# Substitutions in a nanobody designed against a Nocardia ketosteroid isomerase family protein

The target is a ketosteroid isomerase family protein from an unclassified Nocardia; the sequence used may represent a single domain.

Target: MSATPHRERDLEAVRFQRSRGRSFTTLYFAQLTARQSTLELWYAEDAQLTVGDTPYVGTTAIFEQLVRFPQAGYNVNAIDVQSDIASSTLLRATGNLMLDGTPDARPFETSFTLNSSSMIADQTFQGI

Starting nanobody: EVQLVESGGGLVQAGGSLRLSCVASGIDVERDAIAWYRQPPGNERDWVATIFGHLSLYADSVKGRFTVSRDNAKNTLYLQMNSLEPEDTATYYCWDMDNDIWGQGTLVTVSS

The two are predicted to dock like this:
Amino acid sequence: MSATPHRERDLEAVRFQRSRGRSFTTLYFAQLTARQSTLELWYAEDAQLTVGDTPYVGTTAIFEQLVRFPQAGYNVNAIDVQSDIASSTLLRATGNLMLDGTPDARPFETSFTLNSSSMIADQTFQGI
Amino acid sequence: EVQLVESGGGLVQAGGSLRLSCVASGIDVERDAIAWYRQPPGNERDWVATIFGHLSLYADSVKGRFTVSRDNAKNTLYLQMNSLEPEDTATYYCWDMDNDIWGQGTLVTVSS
């Protein structure tokens, strides 16, 4: 028996998961940079966003904090997607951001924990 | 093979309504993130709306007037456009973000 068909199916599943993570990440940062109020719809009602060491709980508080981020372009370099036993998904995006009016890129990282309904239940954001 | 085909464009008076369709093949409209974009004459493409899982996302300029939806049995997305304004005149495209495939577009002209 050949392992090649199983390896190809495994690689196909990994490519599909990364494509979904890319779509999620692309849409998220598009909404963030445009300050779209529909960002609130991404979050579970009791979700928590932690920026650095400061937590924000609930969709309204989270959106209010997100629109206070300085205007920047986000260049996502890597996306890691993992699903756990409880049907939760961990999505971690890393890259560089460029604040408007500055030449310097800064590293950033954000991690999302998605619940079984694909809503953000928890998020951390570093580098902003 | 993945293919998206838009239809339903035409000439409509300001204040009127129009429903655009995006028929997909080779993909599952229920699974993919699919967006509507529009390109006004002589301008760049602008984001209009996206459907992604449970999310229906809209540009501020169309919020409250436009609605995205899908019919999974027909593998089709719709863009219902109400209260149309001359500024909505554009070629409307659907885009499958997961496969990076665009349709050919459908022209909407809104007259004063």
């Amino acid at each position: 028996m050949s392992a090649t068909p199983h390896r190809e199916r495994d690689l196909e599943a990994v490519r599909f998961q990364r494509s979904r993570g890319r779509s999620f990440t692309t849409l998220y940062f598009a909404q963030l940079t445009a300050r779209q109020s529909t960002l609130e719809l991404w979050y579970a009602e009791d979700a928590q966003l932690t920026v650095g060491d400061t937590p924000y709980v609930g969709t309204t508080a989270i959106f209010e904090q997100l629109v206070r981020f300085p205007q920047a372009g986000y260049n996502v370099n890597a996306i890691d997607v993992q699903s756990d036993i409880a049907s939760s998904t961990l999505l971690r995006a890393t890259g560089n951001l460029m604040l408007d009016g500055t030449p310097d890129a800064r590293p950033f990282e954000t991690s999302f924990t998605l619940n079984s309904s694909s809503m953000i239940a928890d998020q951390t954001f570093q580098g902003i | 093979e993945v293919q998206l085909v838009e239809s339903g464009g035409g000439l409509v008076q300001a204040g009127g309504s129009l429903r655009l369709s995006c028929v997909a093949s080779g993909i599952d409209v229920e699974r993919d993130a699919i967006a509507w974009y529009r390109q006004p004459p002589g301008n760049e493409r602008d984001w209009v709306a996206t459907i992604f899982g449970h999310l229906s996302l809209y540009a501020d300029s169309v919020k409250g007037r436009f609605t995205v939806s899908r019919d999974n049995a027909k593998n089709t997305l719709y863009l219902q456009m109400n209260s149309l304004e001359p500024e909505d005149t554009a070629t409307y495209y659907c885009w499958d973000m997961d496969n990076d495939i665009w349709g050919q577009g459908t022209l909407v002209t809104v007259s004063s």

The site is largely helical, with a neighboring strand. Residues are numbered sequentially along each chain, not by an antibody scheme. Initially, the nanobody's CDR1 meets target Phe16 and Arg20, its CDR2 covers a hydrophobic patch including target Phe24, Leu27, Leu41 and Trp42, and its CDR3 touches the target between Ser19 and Leu27.

All structures and binding effects described here are computed, and none has been measured. Each variant is built on, and compared with, the best design so far, called the current lead.

## 1. M97Q/D98S

In CDR3, Met97 rests against target Thr26 and Leu27, while Asp98 hydrogen-bonds to target Ser19 and Ser23 and forms a salt bridge with Arg20. The variant scores far below the starting design and has no reliable pose. Losing a hydrophobic contact and a charge pair together may be responsible, but the effects cannot be separated.

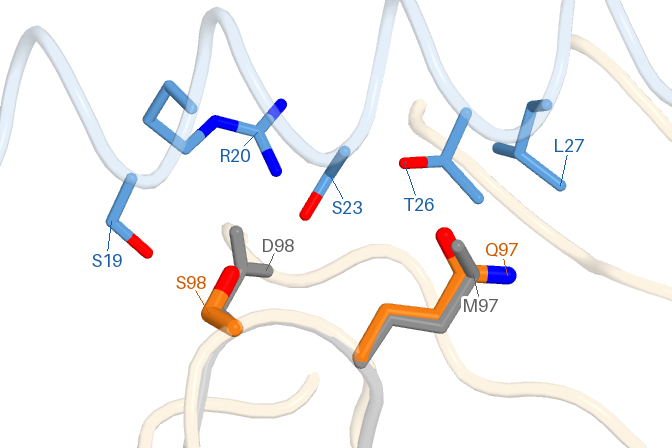
M97Q/D98S overlaid on the earlier pose near target Ser19, Arg20, Ser23, Thr26 and Leu27, with old side chains gray, new ones orange and target residues blue. These views use one predicted model apiece and draw its polar contacts as dashes; the discussion ignores those that don't recur across predictions.

## 2. L57F

Leu57 in CDR2 lies against target Gln31 and Trp42. Phenylalanine here is predicted to be advantageous, and the variant becomes the current lead. Phe57 keeps these partners and reaches target Leu27, while binder Asp98 adds packing against target Ser19. The larger ring probably covers the hydrophobic patch more fully.

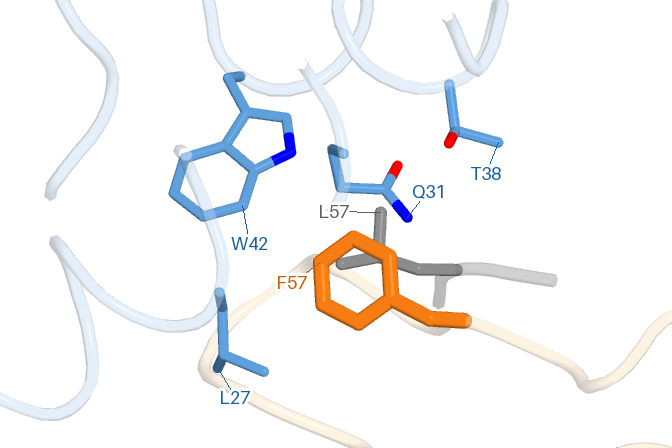
L57F with target Leu27, Gln31, Thr38 and Trp42.

## 3. F52L

Phe52 in CDR2 contacts target Phe24 and Leu27. With leucine in its place, the modelled interaction gets much weaker, and no convincing pose emerges. Hydrophobicity alone seems insufficient: the patch probably needs the reach and flat face of a ring.

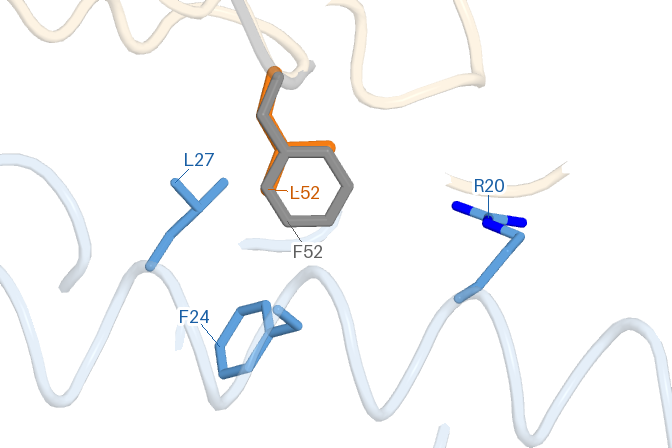
F52L with target Arg20, Phe24 and Leu27.

## 4. R31N/L55M/F57H

Arg31 in CDR1 makes a backbone hydrogen bond with target Arg20, despite their like charges. In CDR2, Leu55 touches target Leu41 and Trp42, and Phe57 touches Leu27, Gln31 and Trp42. The combination brings a large predicted loss and cannot be placed with confidence. Disturbed hydrophobic packing is plausible, though no single substitution can be blamed.

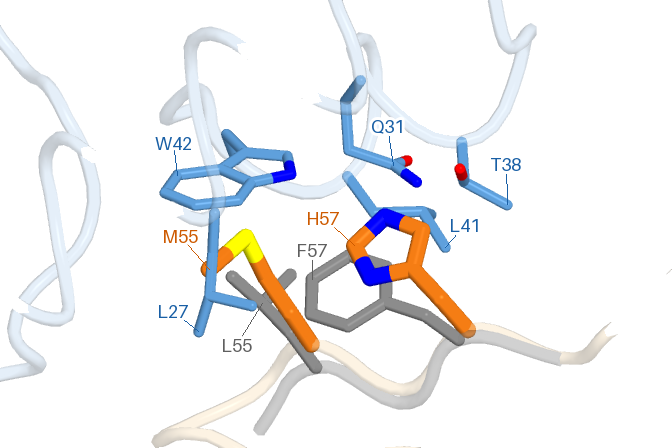
L55M/F57H superposed on the earlier pose, with target Leu27, Gln31, Thr38, Leu41 and Trp42.

## 5. G53L

Gly53 in CDR2 has no persistent target contact. The leucine variant is predicted to bind more tightly and is carried forward. Leu53 reaches Ser118 on the target strand, apparently covering unused surface. This seems to outweigh the loss of binder Arg31's hydrogen bond to target Arg20 and binder Met97's contact with target Leu27.

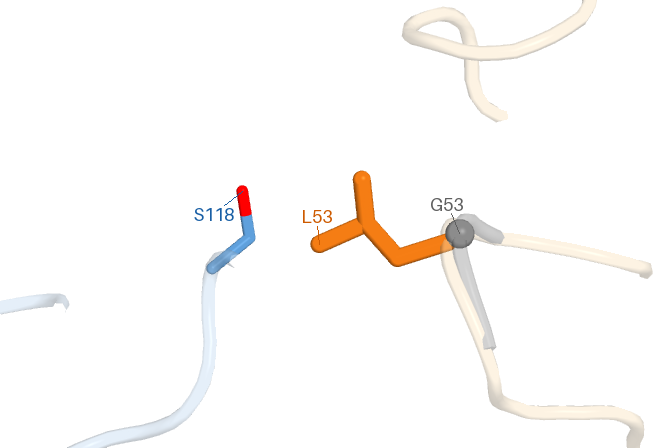
G53L beside target Ser118.

## 6. D32E/F57W/D98Y

Asp32 in CDR1 touches target Phe16 and pairs with Arg20, and Phe57 lies on target Leu27, Gln31 and Trp42. Asp98 packs and hydrogen-bonds around target Ser19, Arg20 and Ser23. This variant scores far below the current lead, leaving its pose unresolved. Every replacement is larger than the original, so crowding may contribute, as may the loss of Asp98's side-chain hydrogen bonds.

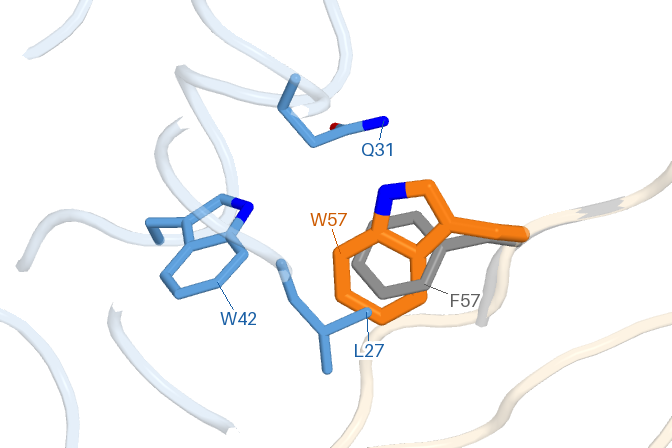
F57W placed on the earlier pose, with target Leu27, Gln31 and Trp42.

## 7. R31L/D98P/D100E

Arg31 presses against the like-charged target Arg20, Asp98 engages target Ser19, Arg20 and Ser23, and Asp100 in CDR3 has no lasting contact. The result is a predicted gain, and all these substitutions enter the current lead.

Leu31 packs against target Phe16 and Arg20. Pro98 touches target Ser19 and Arg22, making a backbone hydrogen bond to the latter, while Glu100 remains unengaged. Elsewhere, binder Asp28 meets target Phe16, and binder Ala33 gains packing and a backbone hydrogen bond with target Ser23. Relieved charge repulsion and a reseated CDR3 could both help; neither is tested alone.

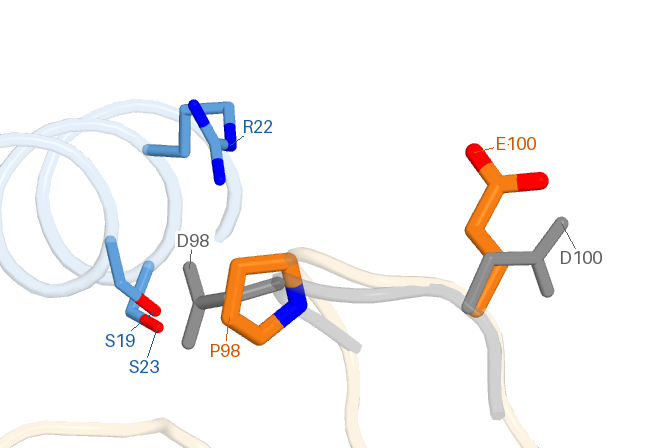
D98P/D100E with target Ser19, Arg22 and Ser23, the old binder overlaid on the new pose.

## 8. D32K/F52T

Asp32 now only grazes target Ser19, Arg20 and Ser23, whereas Phe52 is seated against target Ser23, Phe24, Leu27 and Trp42. The pair is predicted to be severely damaging, and no dependable pose is found. Removing the ring fits the F52L result, although a lysine near target Arg20 could also add repulsion.

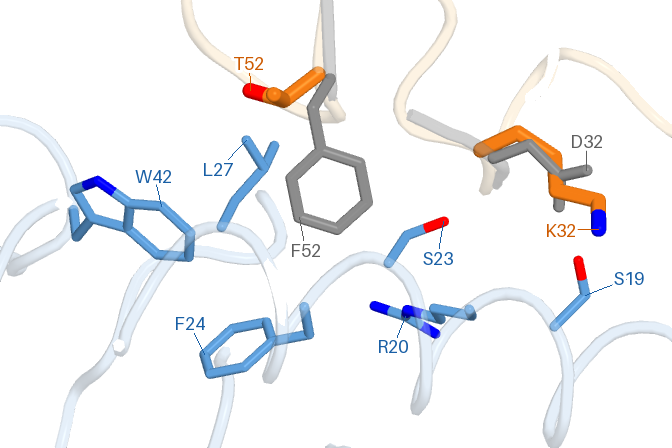
D32K/F52T laid onto the earlier pose, with target Ser19, Arg20, Ser23, Phe24, Leu27 and Trp42.

## 9. I27L/L31I/F52Y

Binder Ile27 brushes target Phe16, Leu31 contacts target Phe16 and Arg20, and Phe52 occupies the patch around target Phe24. The variant is predicted to bind more weakly. Ile31 and Tyr52 keep their predecessors' partners, but binder Leu27 has no stable contact, and binder Asp28 leaves target Phe16. Looser CDR1 packing or a poorly accommodated tyrosine hydroxyl might account for the decline.

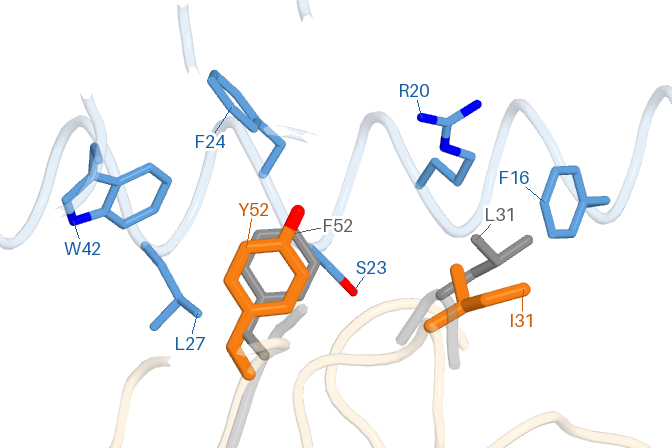
L31I/F52Y with target Phe16, Arg20, Ser23, Phe24, Leu27 and Trp42.

## 10. D28L

Asp28 in CDR1 sits against target Phe16. A large predicted loss follows its replacement with leucine, which makes no sustained contact. Binder Leu31 also leaves target Phe16 and Arg20, and binder Ala33 loses its hydrogen bond to target Ser23, although binder Met97 now touches that serine. These wider changes suggest that the aspartate helps hold CDR1 in shape.

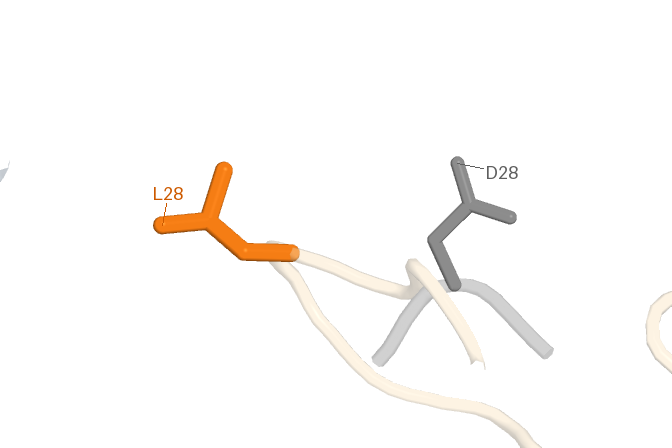
D28L, with the old binder superposed on the new pose and no target residue near enough to draw.

## 11. L55N

Leu55 nestles against target Leu41 and Trp42. The asparagine variant scores far below the current lead. Asn55 only skims those residues, and binder Asp28, Leu31 and Ala33 lose packing against target Phe16, Arg20 and Ser23, respectively. A polar amide likely suits this hydrophobic spot poorly, loosening the fit as far away as CDR1.

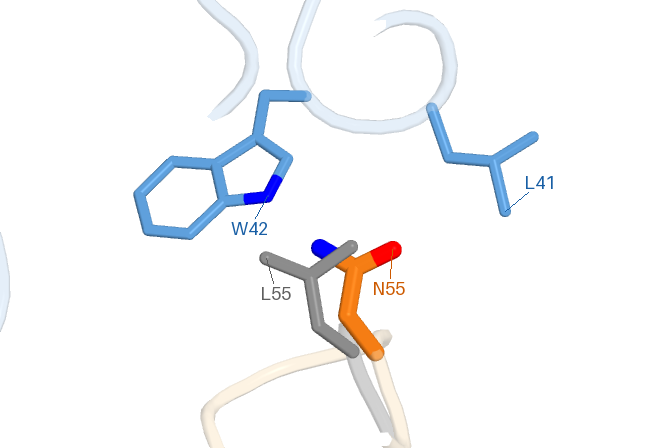
L55N with target Leu41 and Trp42.

## 12. A33Y/F57Y

Ala33 makes a backbone hydrogen bond to target Ser23 and touches both Ser23 and Leu27; Phe57 now lies against target Gln31 and Thr38. The modelled interaction gets much weaker, with no trustworthy pose. A rigid ring may not fit at binder position 33, but the added hydroxyl at position 57 could also matter.

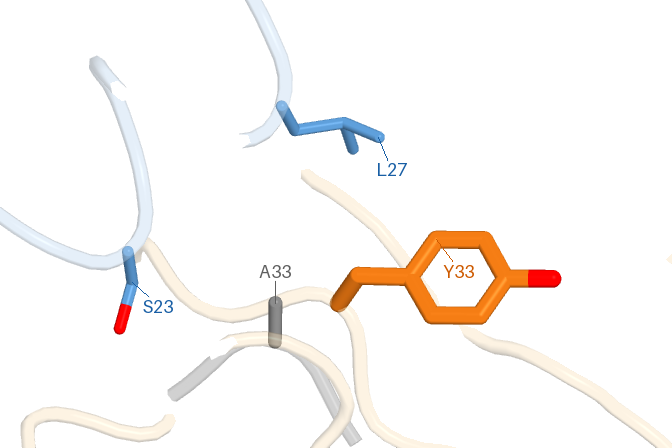
A33Y with target Ser23 and Leu27.

## 13. D32H/A33Y

Asp32 lightly contacts target Ser19, Arg20 and Ser23, and Ala33 sits against target Ser23 and Leu27. Predicted binding falls sharply, and the placement is uncertain. Tyr33 is shared with the previous variant, which strengthens the suspicion of crowding without isolating it from the loss of Asp32.

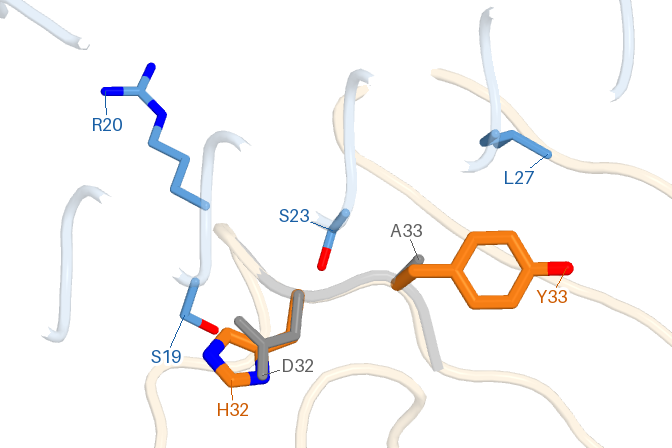
D32H/A33Y with target Ser19, Arg20, Ser23 and Leu27.

## 14. E30S/L31Y

Glu30 in CDR1 has no regular target partner, while Leu31 packs against target Phe16 and Arg20. The variant scores above the current lead and replaces it. Tyr31 retains these contacts and extends to target Gln17; Ser30 stays unengaged. A ring suits aromatic and arginine neighbors, making tyrosine the likelier contributor, though an indirect effect of serine remains possible.

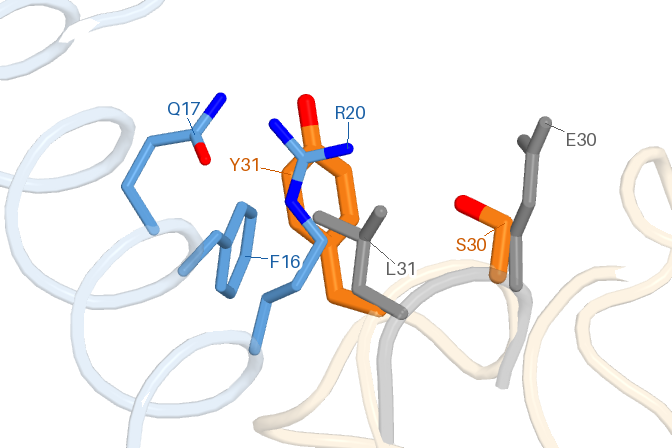
E30S/L31Y with target Phe16, Gln17 and Arg20.

## 15. D32V/A33Q

Asp32 sits at the fringe of target Ser19, Arg20 and Ser23, and Ala33 packs and hydrogen-bonds with that last serine. The variant is predicted to bind far more weakly and adopts no well-defined pose. Removing a negative charge near target Arg20, or burying a polar glutamine, could each be costly.

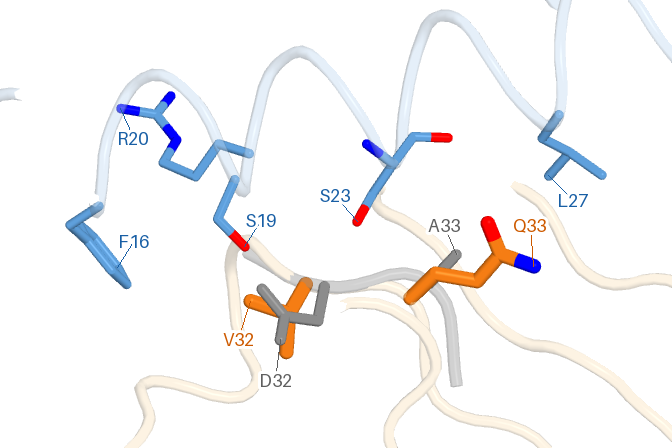
D32V/A33Q with target Phe16, Ser19, Arg20, Ser23 and Leu27.

## 16. Y31W

Tyr31 spans target Phe16, Gln17 and Arg20. Tryptophan is predicted to be strongly damaging. It still touches target Phe16 and Arg20 but misses Gln17. The earlier Leu31 lacked that contact too, so the contacts alone do not explain so large a drop; the bulkier ring may fit awkwardly.

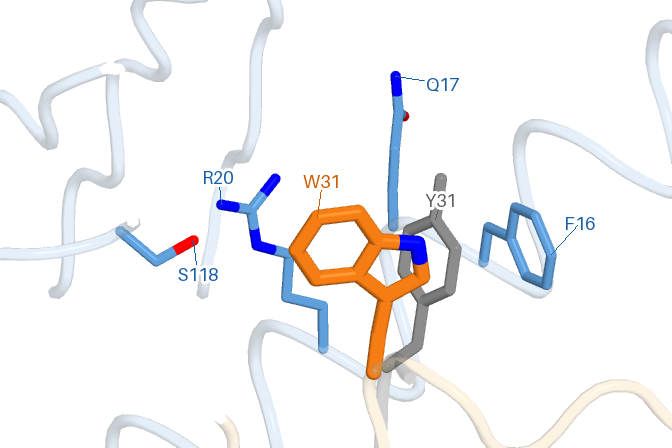
Y31W with target Phe16, Gln17, Arg20 and Ser118.

## 17. A33L

Ala33 meets target Ser23 through packing and a backbone hydrogen bond. Leucine is predicted to be tolerated, scoring about level with the current lead, which is retained. Leu33 preserves these interactions and adds target Leu27, while binder Met97 gains target Ser23 and binder Glu100 forms a salt bridge with target Arg22. However, binder Tyr31 loses target Phe16 and Gln17, and binder Phe52 loses target Arg20. The gains and losses appear to cancel, and size alone evidently does not exclude a residue here.

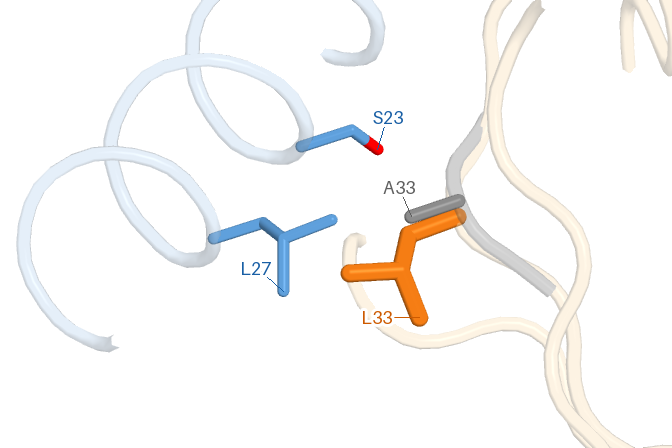
A33L with target Ser23 and Leu27.

## The resulting design and what the predictions favor

The best design is variant 14, which carries E30S/R31Y/G53L/L57F/D98P/D100E relative to the start. It scores far above the starting nanobody and has a confidently predicted interface.

Final nanobody: EVQLVESGGGLVQAGGSLRLSCVASGIDVSYDAIAWYRQPPGNERDWVATIFLHLSFYADSVKGRFTVSRDNAKNTLYLQMNSLEPEDTATYYCWDMPNEIWGQGTLVTVSS

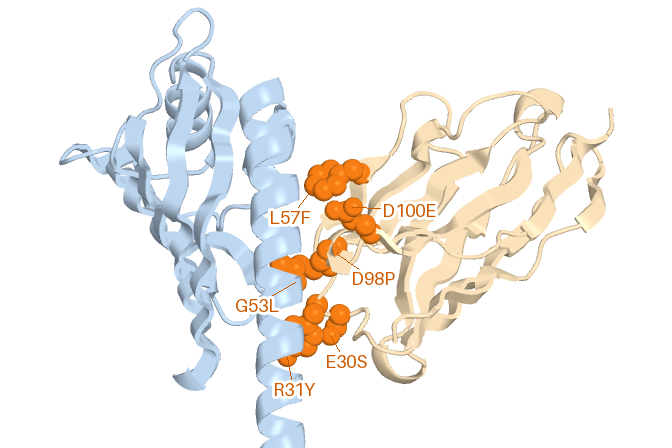
The final complex, with the target pale blue, the binder pale orange and side chains that differ from the start as orange spheres.

The predictions favor a hydrophobic CDR2. Binder position 52 prefers phenylalanine, which lies against target Arg20, Ser23, Phe24, Leu27 and Trp42, and position 55 suits leucine against target Leu41 and Trp42. Leucine at 53 reaches target Arg20 and Ser118, and phenylalanine at 57 covers target Gln31 and Thr38. Binder His54, never varied, hydrogen-bonds to the backbone of target Leu41 and touches Met119.

In CDR1, the favored arrangement places tyrosine at 31 across target Phe16, Gln17 and Arg20, aspartate at 28 beside Phe16, and alanine or leucine at 33, with its backbone bonded to target Ser23. In CDR3, Met97 covers target Thr26 and Leu27, and Pro98 makes a backbone hydrogen bond to target Arg22, although neither is tested in isolation.

The clearest things to avoid, according to the predictions, are trading the ring at binder position 52 for leucine, a polar amide at 55, leucine at 28 and tryptophan at 31. Replacing Asp32, or putting tyrosine or glutamine at 33, also warrants caution, though that evidence comes only from combined substitutions.